The target is immunity protein 8 of a polymorphic toxin system from Roseibium, possibly a single domain of it: MTGKLYVVRWEFSYAGNGFQPIFDIREIPPADDLTMLARLTINDTGKFYGDDFGITILCGRDRYNVRQSGKQKASWKFIKCERFDPDEVEAQILALVDRCASDRFEQWMDCLRKHFNWEYEGMKPAPY

The starting binder is a nanobody, numbered sequentially along its chain: QVQLVESGGGLVQAGDSLTLSCAASGRDLDDYQVGWFRQHPGKEREFVASIVWYIGITYYADSVKGRFTISRDDVKNMVYLQMNSLKPEDTAVYYCAALRSFFRPFSPENIDYWGQGTQVTVSS

Modelled complex:
């Protein structure tokens, strides 16, 4: 049995549309420069629930935004592109998700946390 | 836990400039969006400006683009709103806000932490 991962929900946002959520990356026209936040719900069942994973898409001149503060945090996850191409960006995201496929939960979760920002990353357990 | 304290509000004349400050304390803001909302009398809070802390990308409401500038100071954990060319319509209580989810919209229903607000009054 080969494990499979499903992106059961896609959500994108960027400055150009006033933070309105976009659920299909192809609704965003190709652009030379873009900063886009992507939020994915990923699981191994295909059901419409699960943890969220984030990744930031930086295209064109926006690839240099992470250096405005003089800081770079290795835990942040990015896709960088010369120009925004929605087909290419979606393919890169799916390729990262597919590389994490495993029939063991710990394995695909650890892999996803390597390539994406997990919504619960660094959270402490609630005090008893 | 993030604590937010606004300052810099006051009474100014139309056409004047004013800078609001928000001191953030309690933790590293790298995973946060931080920004400003405002509330006109009898209205709901509306978005003004935000910054994704780690990468420095800013967003503005259409009504303030070109007049307002949001910025941050990583060392002091401060966020600023420089307001130029103020209009009577800018009169409101301004709130600093923080959201620990740089992938979700910066909207009132998602905000994790609010400041107490600072009054800005612009007379004609």
């Amino acid at each position: 049995m080969t494990g499979k991962l499903y992106v059961v929900r896609w959500e994108f946002s960027y400055a150009g549309n006033g933070f309105q959520p976009i659920f299909d990356i192809r609704e965003i026209p190709p652009a030379d420069d873009l900063t886009m936040l992507a939020r994915l719900t990923i699981n191994d069942t295909g059901k419409f629930y699960g943890d969220d994973f984030g990744i930031t898409i930086l295209c064109g001149r926006d690839r240099y935004n992470v250096r405005q503060s003089g800081k770079q945090k290795a835990s942040w996850k990015f896709i960088k592109c010369e120009r925004f191409d929605p087909d290419e960006v979606e393919a890169q995201i799916l390729a990262l998700v597919d590389r994490c496929a495993s029939d063991r939960f710990e394995q695909w979760m650890d892999c996803l946390r390597k390539h994406f920002n997990w919504e619960y990353e660094g959270m402490k357990p609630a005090p008893y | 836990q993030v604590q937010l304290v606004e300052s810099g509000g006051g009474l100014v004349q139309a056409g004047d400039s004013l800078t609001l400050s928000c001191a953030a304390s309690g933790r590293d803001l790298d995973d946060y969006q931080v920004g400003w909302f405002r509330q006109h009398p009898g209205k709901e809070r509306e978005f003004v400006a935000s910054i994704v802390w780690y990468i420095g990308i800013t967003y503005y409401a259409d009504s303030v683009k070109g007049r307002f500038t949001i910025s941050r100071d990583d060392v002091k954990n401060m966020v600023y709103l420089q307001m130029n060319s103020l209009k009577p319509e800018d009169t409101a209580v301004y709130y600093c806000a923080a959201l620990r989810s740089f992938f979700r919209p910066f909207s009132p229903e998602n905000i994790d932490y609010w400041g107490q607000g600072t009054q800005v009054t612009v007379s004609s």

All structures and binding outcomes here are computed predictions, not measurements.

## Variant 1: Y59W

With Y59W, predicted affinity holds about level. In the binder's CDR2, Y59 rests against target residues Y14, A15 and F19. Tryptophan keeps A15 and F19, gives up Y14 and reaches T35 and L37. As the pose shifts, binder I55 gains a backbone hydrogen bond with target R67, while binder Y54 leaves target F78. The gains and losses seem to cancel, and the starting design remains the running best.

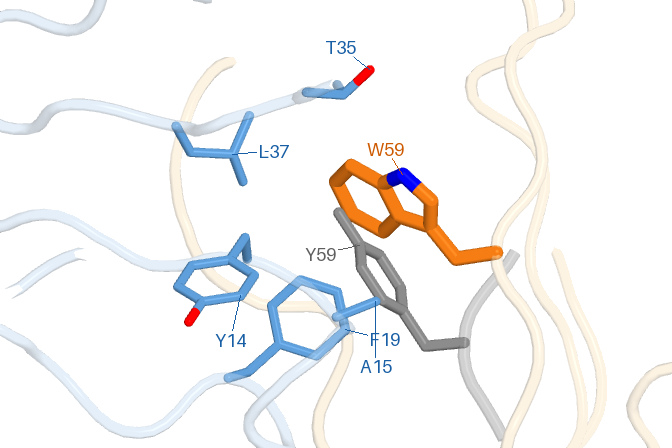
Y59W beside target Y14, A15, F19, T35 and L37, with the old side chain gray, the new one orange and target residues blue. Dashes in these pictures mark polar contacts in a single prediction; a bond that most other predictions lack is treated as absent in the text.

## Variant 2: R100W

R100W is predicted to weaken binding. R100, in CDR3, hydrogen bonds to the backbone of target E121, and with tryptophan there the complex cannot be modelled with confidence. A rigid ring may be a poor substitute for arginine's long, flexible, charged side chain. The edit is dropped.

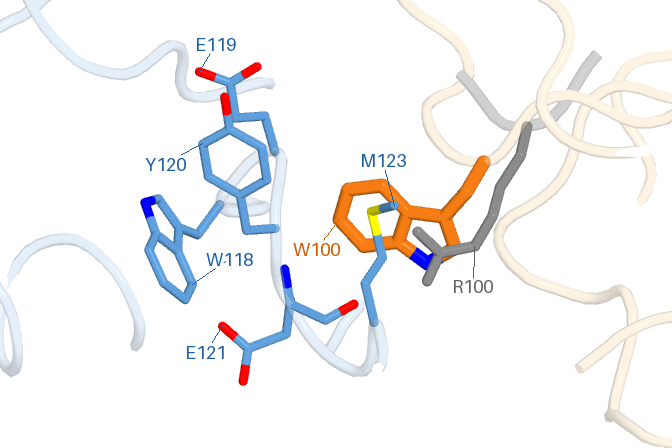
R100W near target W118, E119, Y120, E121 and M123.

## Variant 3: I57L + Y59F

Judged against the running best, the I57L + Y59F variant has a firmer predicted hold on the target. Both edits lie in CDR2. Leucine touches target T35, as isoleucine did. Phenylalanine keeps target A15 and F19 and trades Y14 for T35, and a ring without a hydroxyl plausibly suits this largely nonpolar patch.

The pose also shifts. Binder D30 forms a salt bridge with target K71, and binder Y54 settles against that lysine while leaving target W76 and F78. The backbone of binder I55 hydrogen bonds to that of target R67. The credit cannot be divided between the edits here, and both are carried forward.

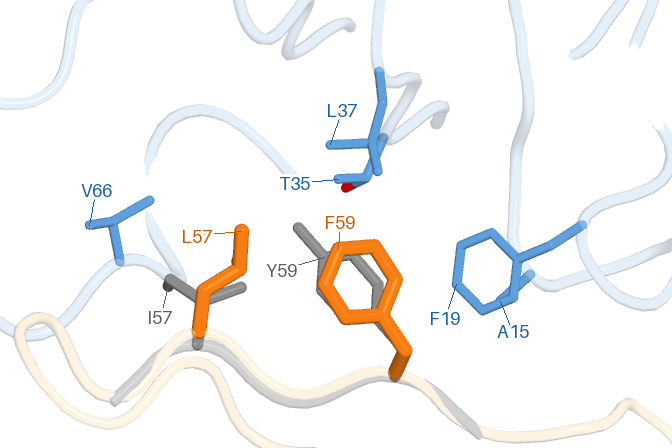
I57L + Y59F among target A15, F19, T35, L37 and V66, with the old binder laid onto the new pose.

## Variant 4: R100D

Think of R100D as a downgrade to predicted binding. In the current pose, binder R100 only grazes target M123, and aspartate finds no lasting contact. So small a change in contacts does not explain the decline, though the charge reversal might matter near the target's acidic E119 and E121. R100 stays.

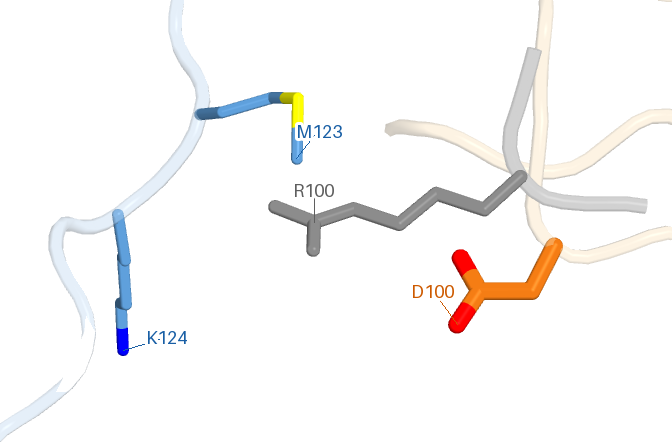
R100D near target M123 and K124.

## Variant 5: D28L

As a result of D28L, predicted affinity decreases. D28, in CDR1, formed a salt bridge with target K73 in the starting design but now just brushes it. With leucine, the binder's placement becomes uncertain. The aspartate may still supply a useful negative charge near the lysine, or help shape its own loop. It is retained.

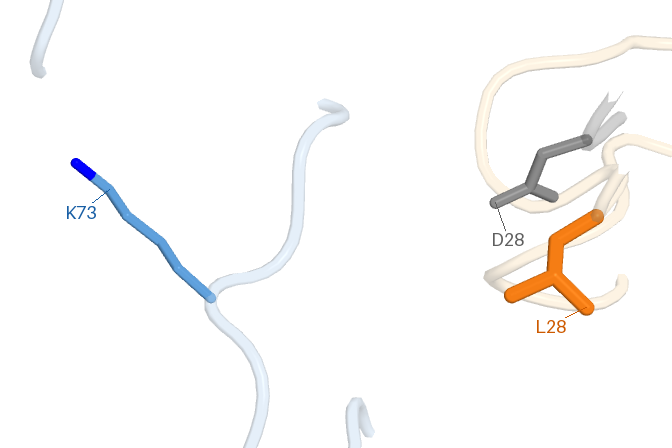
D28L beside target K73.

## Variant 6: I55K + F103W

What I55K + F103W does to modelled binding is weaken it sharply. I55, in CDR2, nestles against target V66, W76 and F78, while F103, in CDR3, lies against target R39, D52, G54 and E119. The variant yields no reliable pose. Lysine would bring charge into a hydrophobic patch, and tryptophan may be too bulky for the phenylalanine's site. Either could be responsible, and neither is kept.

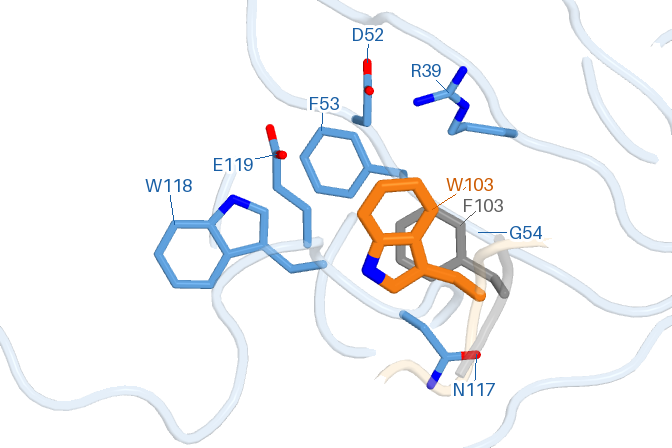
F103W among target R39, D52, F53, G54, N117, W118 and E119.

## Variant 7: D30L + Y54F

Compared with the running best, D30L + Y54F has a looser predicted grip. D30, in CDR1, pairs with the charge of target K71 and touches K73. Y54, in CDR2, leans on both lysines and hydrogen bonds to the target backbone from K71 to K73. The edits remove a carboxylate and a hydroxyl, and no dependable pose emerges. This target loop probably favors polar partners, though the two effects cannot be separated. Both edits are discarded.

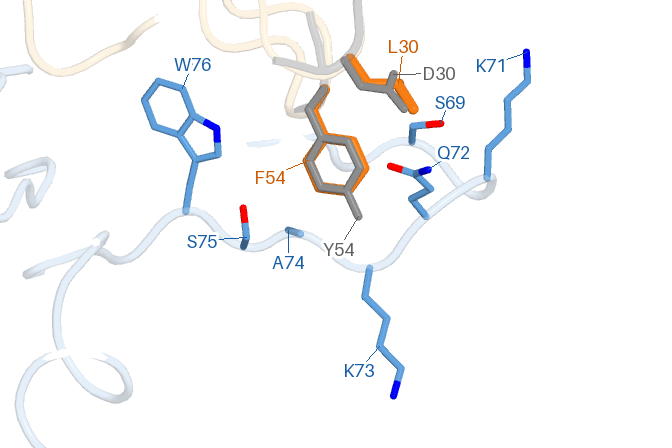
D30L + Y54F by the target stretch from S69 to W76, including K71, Q72 and K73.

## Variant 8: F59Y

F59Y counts as a downgrade to predicted binding. It restores the original CDR2 tyrosine while leaving L57 in place. Phenylalanine sits against target A15, F19 and T35, but with the hydroxyl back, the model no longer places the binder confidently. This isolates a preference for phenylalanine over tyrosine alongside L57, perhaps because the hydroxyl is costly to bury here. F59 stays.

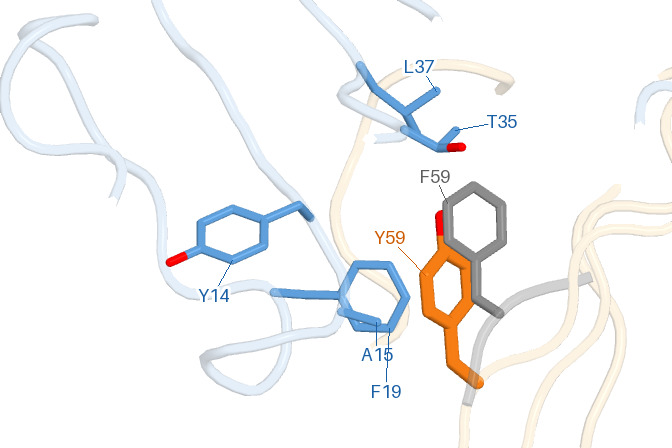
F59Y near target Y14, A15, F19, T35 and L37.

## Variant 9: R100I

With R100I, predicted affinity falls. Isoleucine makes no stable contact where the CDR3 arginine skimmed target M123. Farther away, target K71 loses its salt bridge with binder D30 and its packing with binder Y54. Aromatic, acidic and aliphatic replacements have now all fared worse than arginine, which suggests an indirect role, perhaps in supporting the loop's shape. The edit is set aside.

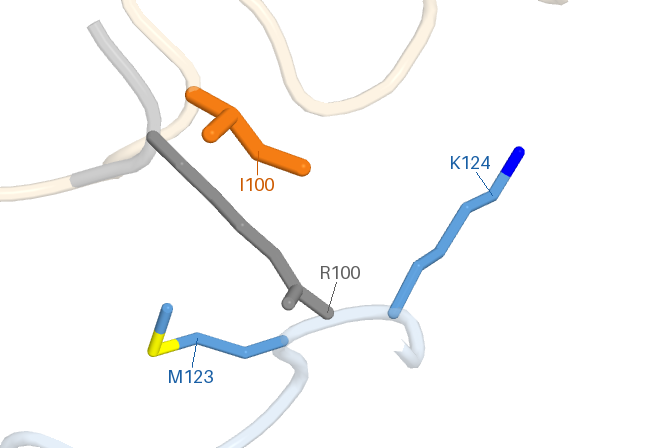
R100I near target M123 and K124.

## Variant 10: P105W

P105W is expected to weaken binding. P105, in CDR3, rests on target F19, and the tryptophan variant has no trustworthy pose. Proline offers a compact nonpolar surface and restrains the backbone, so the much larger residue may crowd the site or loosen the loop. The running best is unchanged.

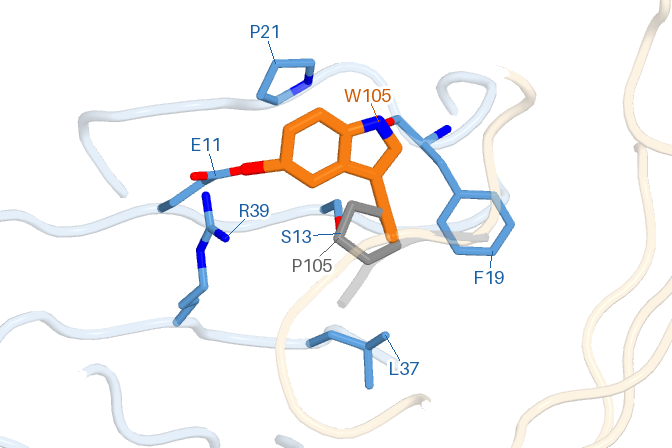
P105W near target S13, F19, P21, L37 and R39.

## Variant 11: V52W

Judged against the running best, the V52W variant's predicted hold is far firmer. V52, in CDR2, touches only target W76, whereas tryptophan spans both W76 and L37. The broad ring probably fills hydrophobic space that valine leaves open.

Elsewhere, binder D30 gains a salt bridge with target K73, and framework residue D62 gains a backbone hydrogen bond with target G16. Binder I55 loses touch with target V66, as does binder F103 with target G54. V52W joins I57L + Y59F in the running best.

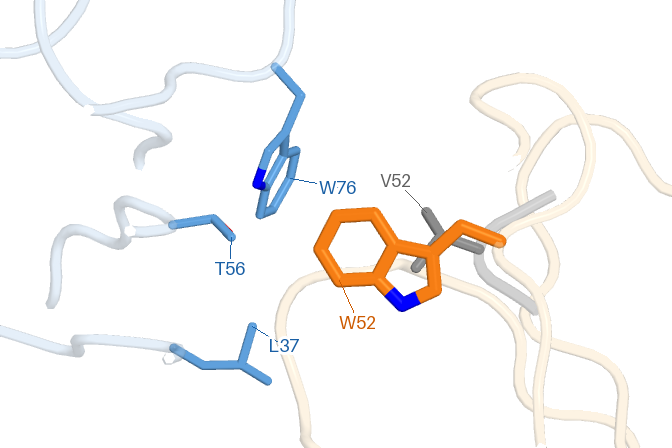
V52W beside target L37, T56 and W76.

## Variant 12: R104Y

Think of R104Y as an upgrade to predicted binding. R104, in CDR3, has no consistent partner on the target. Tyrosine both lies against target E119 and hydrogen bonds to it, so a firm ring with a polar tip seems to suit this spot better than a flexible positive charge. Binder I55 regains target V66 and binder F103 regains target G54, although binder D30 parts from target K73. R104Y is carried forward.

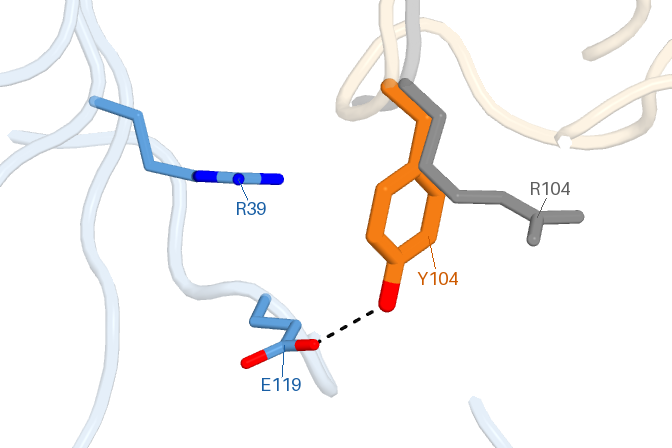
R104Y beside target R39 and E119.

## Variant 13: Y104K + F106I

As a result of Y104K + F106I, predicted affinity drops steeply. Both edits remove aromatic rings from CDR3: Y104 engages target E119, and F106 rests on target F19. The resulting complex is too uncertain to interpret. Lysine may fail to settle on E119, as arginine did, and isoleucine may cover F19 less well, but their shares of the loss are unknown. Neither is adopted.

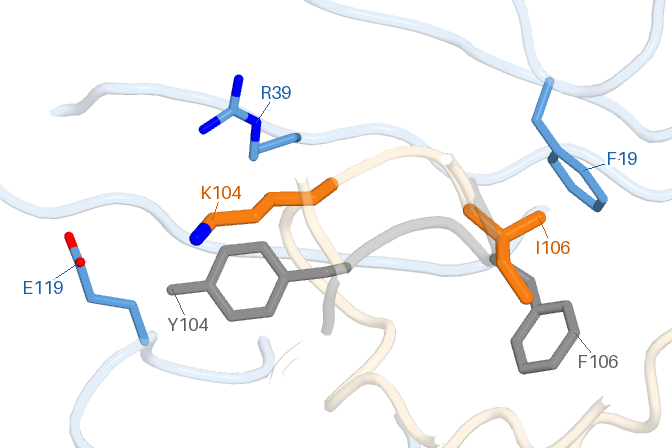
Y104K + F106I near target F19, R39 and E119.

## Variant 14: I55T

What I55T does to predicted binding is weaken it greatly. Yet threonine keeps this CDR2 position's contacts with target V66 and W76, and its backbone hydrogen bond with target R67. Binder D31 even gains a salt bridge with target K73, while binder F103 slips off target W118 and binder Y104 stops packing against target E119.

The local contacts do not explain so large a loss. A smaller, more polar side chain may cover the hydrophobic patch poorly even while touching the same residues. I55 stays.

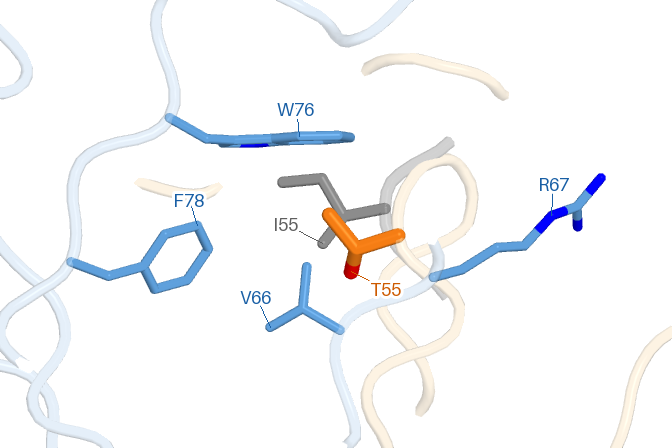
I55T among target V66, R67, W76 and F78.

## Variant 15: W52S + F59T

Next to the running best, W52S + F59T has a much looser predicted hold. In CDR2, serine keeps no regular contact where tryptophan bridged target L37 and W76, and threonine hardly reaches target A15, F19 and T35. The framework's F47 and D62 also lose target G18 and G16 respectively, and binder F103 leaves target W118.

New contacts from binder Y54 to target K71 and Q72, and from binder I55 to target F78, do not compensate. Small polar side chains likely leave the hydrophobic surface underfilled, though the edits act together here. Both are dropped.

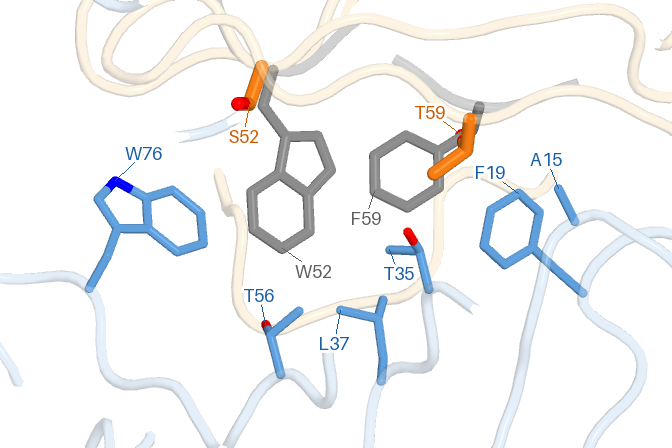
W52S + F59T near target A15, F19, T35, L37, T56 and W76.

## The overall best

The best design is variant 12, which carries V52W + I57L + Y59F + R104Y. Its interface is modelled with confidence, and it is predicted to bind far better than the starting design.

Its sequence is: QVQLVESGGGLVQAGDSLTLSCAASGRDLDDYQVGWFRQHPGKEREFVASIWWYIGLTFYADSVKGRFTISRDDVKNMVYLQMNSLKPEDTAVYYCAALRSFFYPFSPENIDYWGQGTQVTVSS

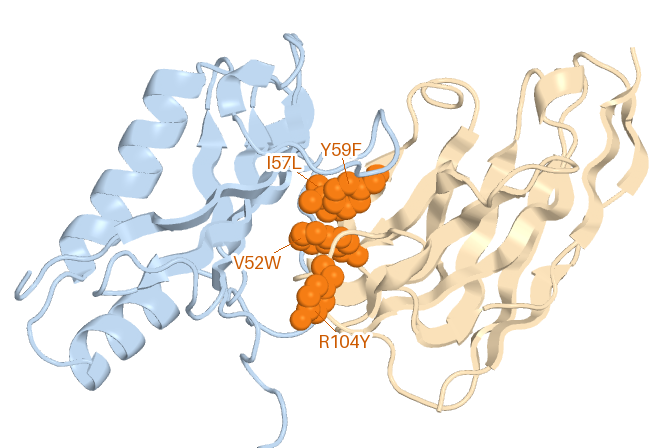
The final complex, with the target pale blue, the binder pale orange and side chains that differ from the start as orange spheres.

## What this target wants

The predictions favor hydrophobic side chains across CDR2: a large aromatic at 52 to span target L37 and W76, isoleucine at 55 against target V66 and W76, and phenylalanine at 59 against target A15, F19 and T35. Binder L57 ends up against target L58, N65, V66 and F78, although its own contribution is never isolated.

In CDR3, the favored design places F102 on target W76 and F103 against target R39, D52 to G54 and N117 to E119. Tyrosine at 104 gives target E119 both a ring and a hydrogen bond. Binder P105 and F106, with framework F47, gather around target F19.

The predictions disfavor small or polar residues in the CDR2 hydrophobic patch, and extra bulk at 105. They also disfavor making binder D28, or D30 and Y54 together, less polar near the target's lysine-bearing loop, and they prefer arginine at 100 to every replacement tried. Added size is favored at 52, where it reaches more nonpolar surface, but a residue with few contacts is not necessarily free to change.